# Nanobody variants against a HIT family protein

The target was a HIT family protein from the Terrabacteria group.

Target sequence: MNDCIFCKIIKGDIPSYTVYENDDVKAFLDTNPNADGHVLVVPKTHYENLFDTPDEMLTKMIDTIKTEIYPLLKEKLHVDGLTICQNNFHGQEVKHFHIHLIPRYKQDAFKCTFDESQVHPVADTYEKLKD

Starting nanobody sequence: QVQLVESGGGLVQPGGSLRLSCAASGFSITNFYLTWVRQAPGKGPEWIADILGDEPGIRDDSTKGRFTISRDNAKNTLYLQMTSLKPEDTALYYCTALPIGGGSFGPWPDYRGPGTQVTVSS

Computed backbone of the complex, before any changes:
Amino acid sequence: MNDCIFCKIIKGDIPSYTVYENDDVKAFLDTNPNADGHVLVVPKTHYENLFDTPDEMLTKMIDTIKTEIYPLLKEKLHVDGLTICQNNFHGQEVKHFHIHLIPRYKQDAFKCTFDESQVHPVADTYEKLKD
Amino acid sequence: QVQLVESGGGLVQPGGSLRLSCAASGFSITNFYLTWVRQAPGKGPEWIADILGDEPGIRDDSTKGRFTISRDNAKNTLYLQMTSLKPEDTALYYCTALPIGGGSFGPWPDYRGPGTQVTVSS
Repeated sequence: MNDCIFCKIIKGDIPSYTVYENDDVKAFLDTNPNADGHVLVVPKTHYENLFDTPDEMLTKMIDTIKTEIYPLLKEKLHVDGLTICQNNFHGQEVKHFHIHLIPRYKQDAFKCTFDESQVHPVADTYEKLKD
Repeated sequence: QVQLVESGGGLVQPGGSLRLSCAASGFSITNFYLTWVRQAPGKGPEWIADILGDEPGIRDDSTKGRFTISRDNAKNTLYLQMTSLKPEDTALYYCTALPIGGGSFGPWPDYRGPGTQVTVSS
């Protein structure tokens, strides 16, 4: 926990651009955002990933997003949409559970691209998943 | 090439002043959480100052009132103004840049410079 940057932000040891906070949840701006208003939503208790996070906490976080954070983004930034993503294990840069809220704006150029050479025919993948 | 390079260190008498610079290349410091850290021989690192946006802070009580952190985003440079230097301030001083986020798909690189030596001796 001493090495967790999000725990330090929650304690106030490291500053952040906090946009919402309650007893369970803290939300602050991503400082290298994918779009204006890109928010990181974290539980104040340290859980490493989605699979470590209790369902009760997940419910509180989703409720906070729906009732507090998204309305703020809509009112103040006039967002046209919202992309929500959450990474676990590989691709998760901080081992403290966090949800990305990425505002979408009409005519934005937001894209996800992957190395297509590592993607196999869907039927082959399906065969590996069958019983 | 992405790097942080410190300069402005050197030998100074007690009571003297130095201004350290930390120049970034290959990335913009504007949105990073920036720090100055010092490490004396045989000791662990000490975080002495930090800044996020326009909000500077001093993390080490022994340097409070003597050291000032600042940034110039146009020059892509972080500064540490040191005054009333003491022999105890002798250390390697380096800067760090830590992202508080880095986008949804990473990576979130952090950067550290090689440091500049400050030696305060009578």

All structures and binding effects described here were computed, and none was measured.

## The CDR1 contact

Round 1 changed binder asparagine 31 to glutamate (numbering is sequential along each chain). Asn31 had rested against target Thr31 and hydrogen-bonded to it through both side chain and backbone. The swap was disfavored by the calculation, so the starting design remained the baseline. No reliable bound structure emerged, but glutamate cannot donate a side-chain hydrogen bond as asparagine can, which may have mattered.

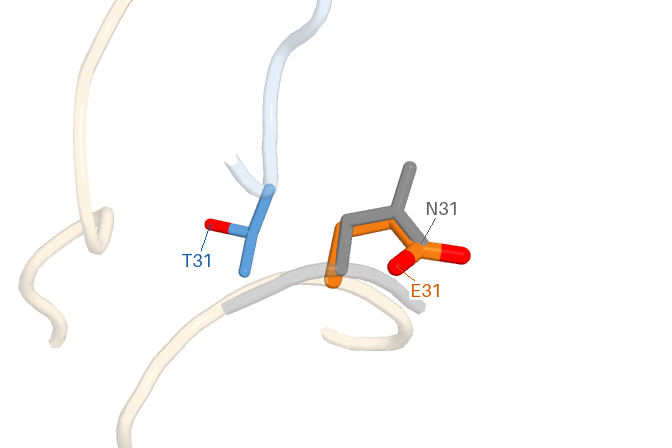
Binder asparagine 31 to glutamate, with the old side chain in gray, the new one in orange and target Thr31 in blue. These views use one predicted model apiece and draw its polar contacts as dashes; a bond that most other predictions lack is treated as absent in the text.

## CDR3 and the neighboring CDR2

Round 2 changed binder phenylalanine 105 to isoleucine and tryptophan 108 to lysine. Phe105 had contacted target Phe110 and Cys112, while Trp108 lay against target Phe6, Glu93, Val94 and His100. The pair was predicted to be deleterious. The variant could not be placed with confidence; a charge on a largely nonpolar patch was one possible cause.

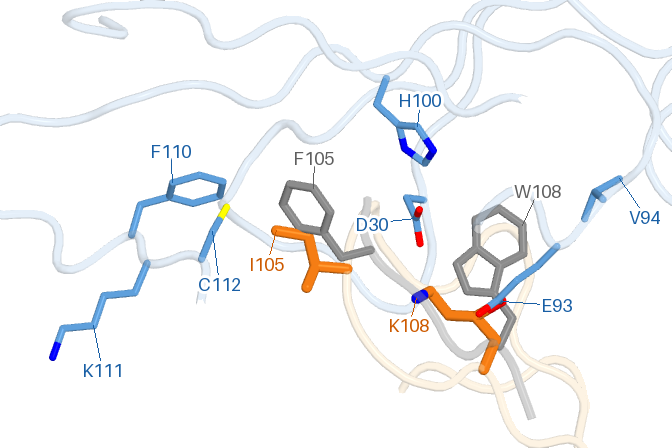
Binder tryptophan 108 to lysine and phenylalanine 105 to isoleucine, near target Glu93, Val94, Phe110 and Cys112.

Round 3 combined binder aspartate 50 to methionine, leucine 98 to isoleucine and glycine 102 to glutamine. Asp50 had grazed target Pro15, Leu98 had touched target Ile5, and the Gly102 backbone had hydrogen-bonded to target Asp30. The calculation disfavored the combination. Its binding geometry was uncertain, leaving no contacts to explain the loss.

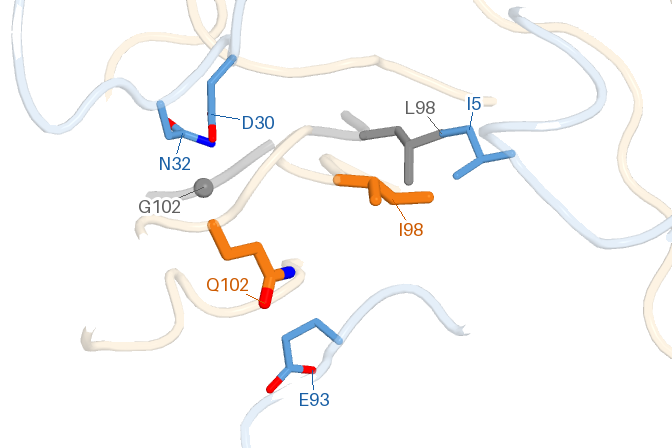
Binder glycine 102 to glutamine and leucine 98 to isoleucine, near target Ile5, Asp30 and Asn32.

In round 4, the binder swaps were leucine 52 to valine, isoleucine 100 to threonine and glycine 102 to arginine. Leu52 had covered target Pro15, Ser16 and Tyr17. Ile100 had met target Ile9 and Phe28 and bonded through its backbone to target Thr31, as Gly102 did to target Asp30. These swaps were predicted to destabilize the complex. No dependable model resulted, although smaller side chains at 52 and 100 plausibly buried less nonpolar surface.

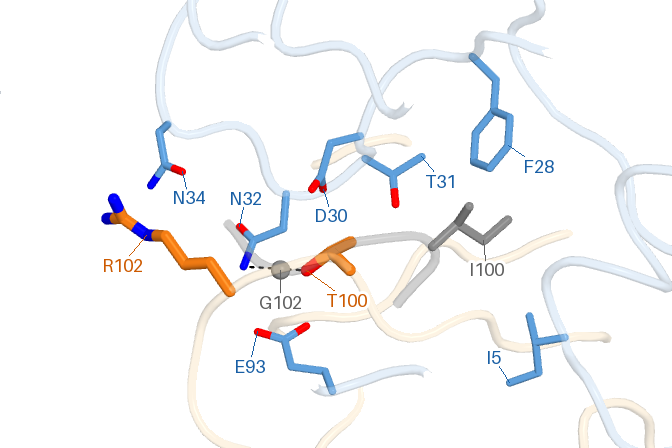
Binder isoleucine 100 to threonine and glycine 102 to arginine, near target Phe28, Asp30 and Thr31.

Round 5 changed binder glycine 101 to histidine, glycine 103 to lysine and serine 104 to threonine. Gly101 had skimmed target residues 30 to 32 and Leu40, and the Gly103 backbone had bonded to target Asp30 and Asn32. Ser104 had hydrogen-bonded to target Asn34 and Asn87 and touched target His100. The predicted effect was deleterious. The bound arrangement was unresolved, but replacing the glycines may have crowded the loop.

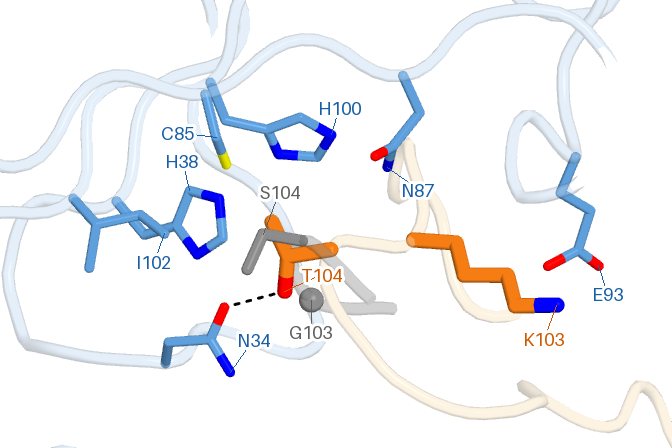
Binder serine 104 to threonine and glycine 103 to lysine, near target Asn34, Asn87 and His100.

Round 6 changed binder leucine 52 to phenylalanine, isoleucine 100 to leucine and phenylalanine 105 to tyrosine. On the target, the first had contacted Pro15 through Tyr17, the second Ile9, Phe28 and Thr31, and the third Phe110 and Cys112. This set was disfavored by the calculation, and the starting design stayed in place. Without a trustworthy structure, the cost could not be assigned to any one swap.

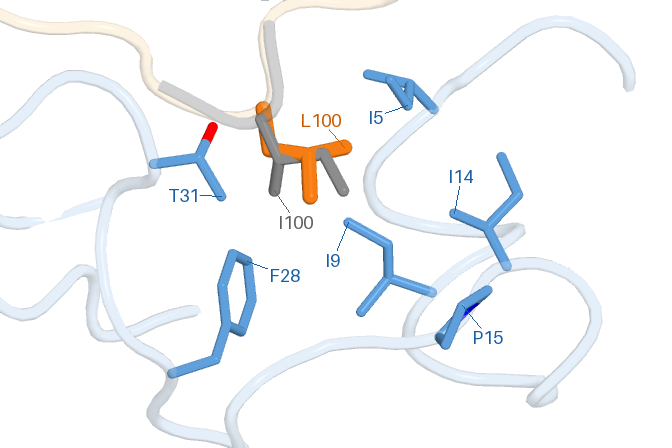
Binder isoleucine 100 to leucine, near target Ile9, Ile14, Phe28 and Thr31.

## The middle of CDR3

Round 7 changed binder serine 104 to leucine. The serine had sat against target His100, with its hydroxyl bonded to target Asn34 and its backbone to target Asn34 and Asn87. The swap was strongly favored by the calculation and entered the baseline.

Leu104 gave up the hydroxyl bond, kept the backbone bonds and nestled against target Cys85, His100 and Ile102. Binder Trp108 also exchanged its contact with target His100 for one with target Ile5. The strand residues Cys85 and Ile102 offered a nonpolar surface, and covering it probably outweighed the lost hydrogen bond.

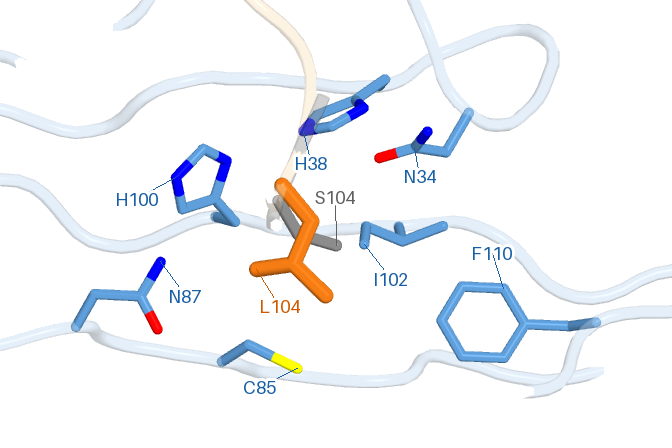
Binder serine 104 to leucine, near target Asn34, Cys85, His100 and Ile102.

Round 8 changed binder glycine 106 to histidine, at a position that had only brushed target Glu93. The swap was predicted to destabilize the complex and was dropped. His106 made just glancing contact with target Asn32 and Glu93, so the contacts did not explain the result. The loop may have needed the backbone freedom of glycine.

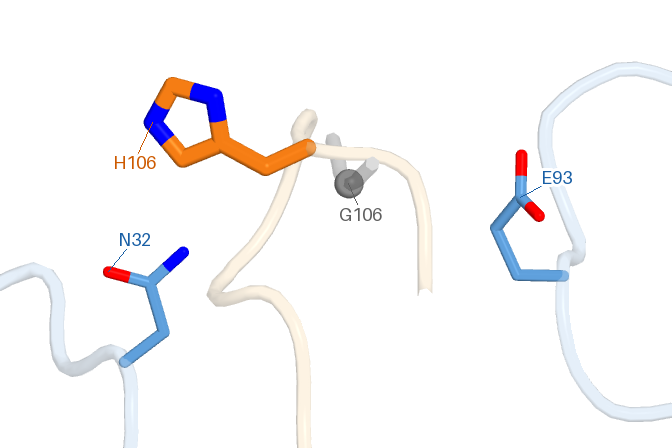
Binder glycine 106 to histidine, near target Asn32 and Glu93.

## CDR2 and its partners around the target's Pro15 loop

Round 9 paired binder glycine 57 to arginine with isoleucine 100 to leucine. Gly57 had made no lasting contact, whereas Ile100 had touched target Ile9, Phe28 and Thr31. The pair was predicted to be beneficial, and both swaps were carried forward.

Arg57 hydrogen-bonded to the backbone of target Gly12 and Asp13 and lay along target Pro15. Leu100 now leaned on target Ile14 while retaining the backbone bonds to target Thr31. Arginine's long reach and hydrogen-bond donors likely suited the backbone carbonyls of this loop, though the round did not separate the two swaps.

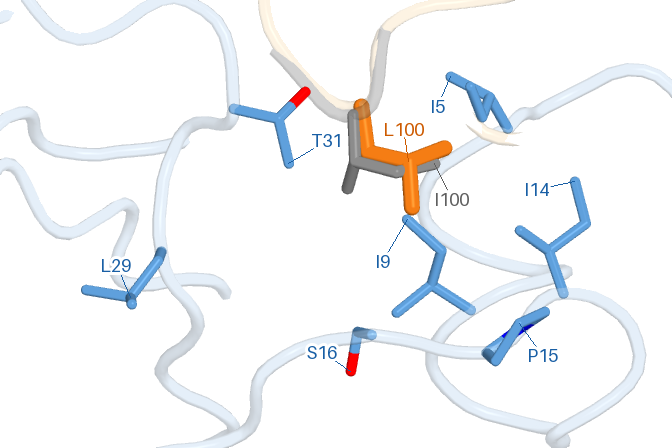
Binder isoleucine 100 to leucine, near target Ile5, Ile9, Ile14 and Thr31.

Round 10 changed binder leucine 52 to asparagine, arginine 57 to tryptophan and tryptophan 108 to isoleucine. Leu52 had covered target Pro15 through Tyr17, Arg57 had engaged target Gly12, Asp13 and Pro15, and Trp108 had touched target Ile5, Phe6, Glu93 and Val94. The calculation strongly disfavored the variant. It yielded no credible placement, perhaps because two CDR2 contacts with the same target loop were altered together.

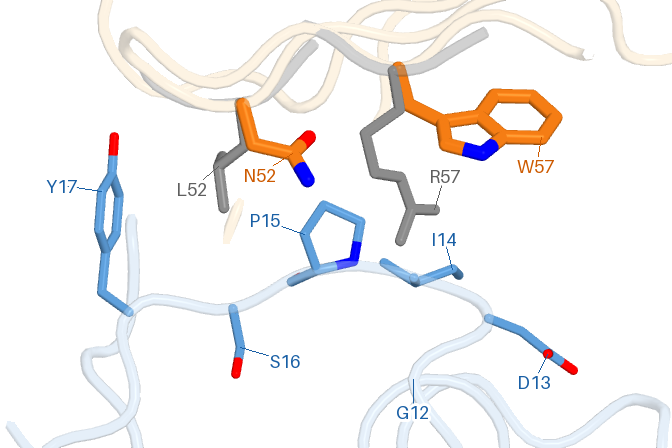
Binder leucine 52 to asparagine and arginine 57 to tryptophan, overlaid on the earlier design's pose beside target Gly12 through Tyr17.

In round 11, the binder swaps were tyrosine 33 to phenylalanine, arginine 57 to tyrosine and glycine 103 to asparagine. Tyr33, in CDR1, had rested on target Ile14 and Pro15. Arg57 had bonded to target Gly12 and Asp13, and Gly103 to target Asp30 and Asn32. A large destabilization was predicted. The structure was uncertain, but losing the arginine's bonds or crowding position 103 could have contributed.

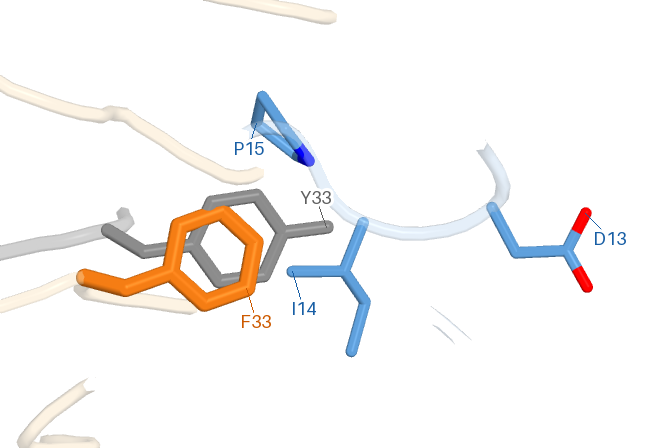
Binder tyrosine 33 to phenylalanine, near target Asp13, Ile14 and Pro15.

Round 12 changed binder leucine 52 to glutamate and leucine 104 to phenylalanine. Leu52 had contacted target Pro15 through Tyr17, and Leu104 target Cys85, His100 and Ile102. Together they were predicted to be highly deleterious. No bound geometry could be trusted; a partly buried charge at 52 and an oversized ring at 104 were both plausible causes.

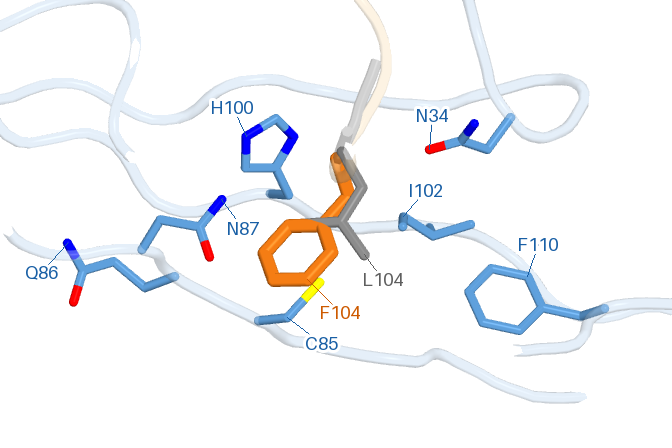
Binder leucine 104 to phenylalanine, near target Cys85, His100, Ile102 and Phe110.

Round 13 changed binder arginine 57 to glutamine. The arginine had bonded to the backbone of target Gly12 and Asp13 and lain against target Pro15. The calculation disfavored the swap, so Arg57 stayed. Gln57 lost those bonds and scarcely reached Pro15, although the binder Gly102 backbone gained a bond to target Asp30. Glutamine was probably too short, which supported a contribution from arginine in round 9.

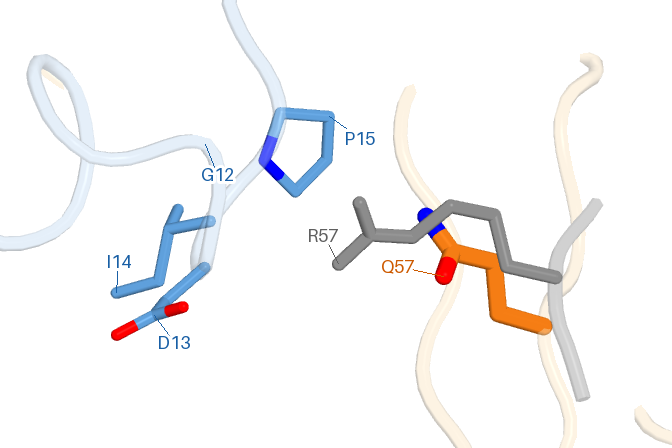
Binder arginine 57 to glutamine, near target Gly12, Asp13 and Pro15.

## CDR3 along target Ile5 and the Asp30 loop

Round 14 changed binder leucine 98 to methionine, proline 99 to glycine and tryptophan 108 to leucine. Leu98 had contacted target Ile5, Pro99 had grazed target Ile5 and Thr31, and Trp108 had covered target Ile5, Phe6, Glu93 and Val94. The set was predicted to stabilize the complex and became the baseline.

Met98 and Gly99 kept their predecessors' contacts, while Leu108 retained only the helix residue Ile5. Binder Leu100 gained packing against target Ile5 and Thr31, and binder Gly102 gained a backbone bond to target Asn32. Binder Asn31 lost its backbone bond to target Thr31. A more flexible, less bulky CDR3 may have settled more closely, but no single swap could be credited.

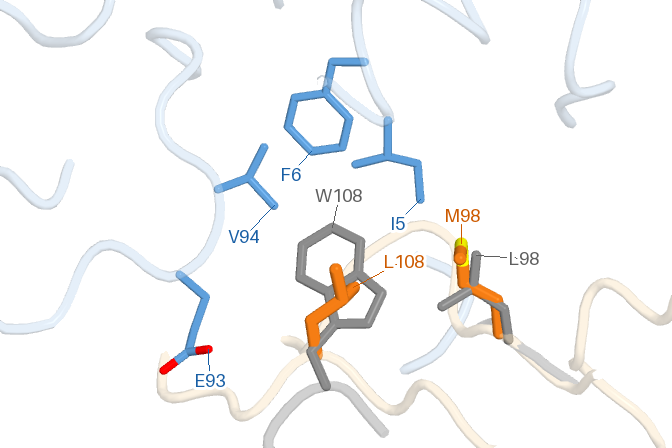
Binder tryptophan 108 to leucine and leucine 98 to methionine, near target Ile5, Phe6, Glu93 and Val94.

Round 15 changed binder glycine 103 to histidine, where the backbone had bonded to target Asp30 and Asn32. This swap was predicted to be deleterious. His103 touched and hydrogen-bonded to Asn32, but the original backbone bonds disappeared. Binder Gly102 switched its bond from target Asn32 to target His100, Leu104 lost its bond to target Asn34, and Leu108 left target Ile5. The added side chain apparently displaced the surrounding loop.

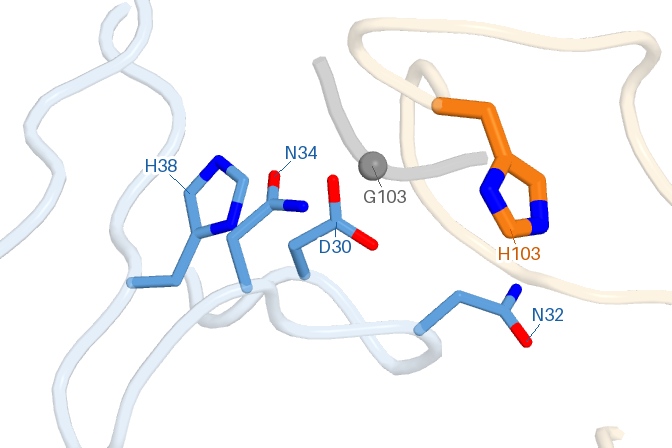
Binder glycine 103 to histidine, near target Asp30, Asn32, Asn34 and His38.

Round 16 combined binder glycine 101 to histidine with glycine 102 to serine. Gly101 had skimmed target residues 30 to 32 and Leu40, and Gly102 had bonded to target Asn32. The pair was strongly disfavored by the calculation. His101 met target Asn32, Ser102 bonded to target Asp30 and His98, and binder Leu108 reached target Asn32 and Glu93. However, binder Gly103 lost its backbone bonds and Leu104 its bond to target Asn34, suggesting that the new contacts could not replace that network.

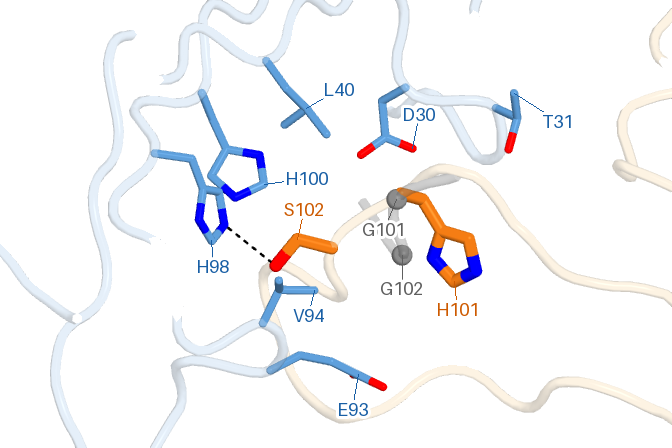
Binder glycine 102 to serine and glycine 101 to histidine, near target Asp30, Thr31 and His98.

Round 17 changed binder tyrosine 33 to phenylalanine, leucine 100 to lysine and glycine 103 to histidine. Tyr33 had touched target Ile14 and Pro15, Leu100 had sat among target Ile5, Ile9, Ile14 and Thr31, and Gly103 had bonded to target Asp30 and Asn32. The swaps were predicted to destabilize the complex greatly, and the baseline was kept. No reliable structure emerged. His103 had already been disfavored alone, and a lysine among isoleucines may have added to the penalty.

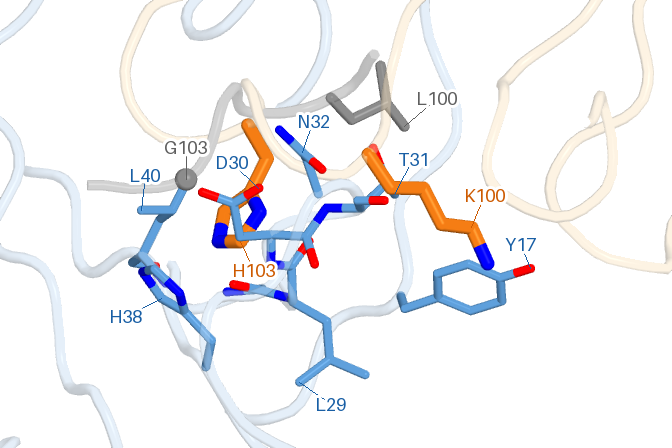
Binder leucine 100 to lysine and glycine 103 to histidine, overlaid on the earlier design's pose near target Phe28, Asp30, Thr31 and Asn32.

## The whole interface

The best design came from round 14 and was strongly favored over the start by the calculation. It carried Arg57, Met98, Gly99, Leu100, Leu104 and Leu108.

Final sequence: QVQLVESGGGLVQPGGSLRLSCAASGFSITNFYLTWVRQAPGKGPEWIADILGDEPRIRDDSTKGRFTISRDNAKNTLYLQMTSLKPEDTALYYCTAMGLGGGLFGPLPDYRGPGTQVTVSS

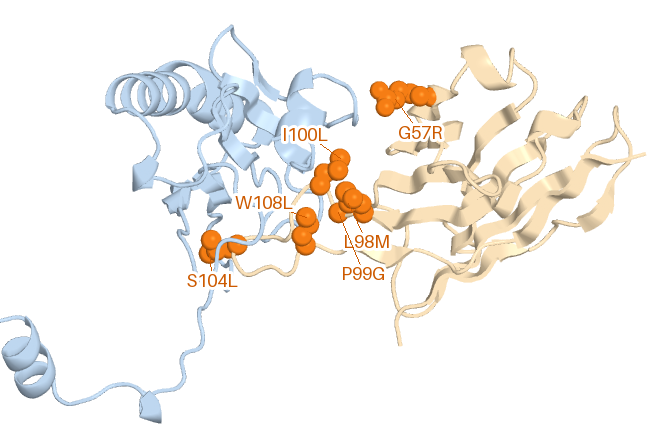
The final complex, with the target in pale blue, the binder in pale orange and side chains that differ from the start as orange spheres.

The predictions favored a CDR3 backbone hydrogen-bonded along target Asp30, Thr31, Asn32 and Asn34, with glycines at binder positions 101 to 103 and nonpolar anchors on either side. The clearest preference was for leucine at 104, against target Cys85, His100 and Ile102. Aliphatic side chains at binder 98, 100 and 108 gathered around target Ile5, though their support came only from combined swaps. At the target's Pro15 loop, the predictions favored a long hydrogen-bond donor, arginine, at binder 57, alongside the retained packing of Tyr33 and Leu52.

The calculation argued against glutamate at binder 31, glutamine at 57, histidine at 106 and added side chains in the glycine stretch, even when they made new contacts. Less directly, it also disfavored charged or polar residues at binder packing positions 52, 100 and 108.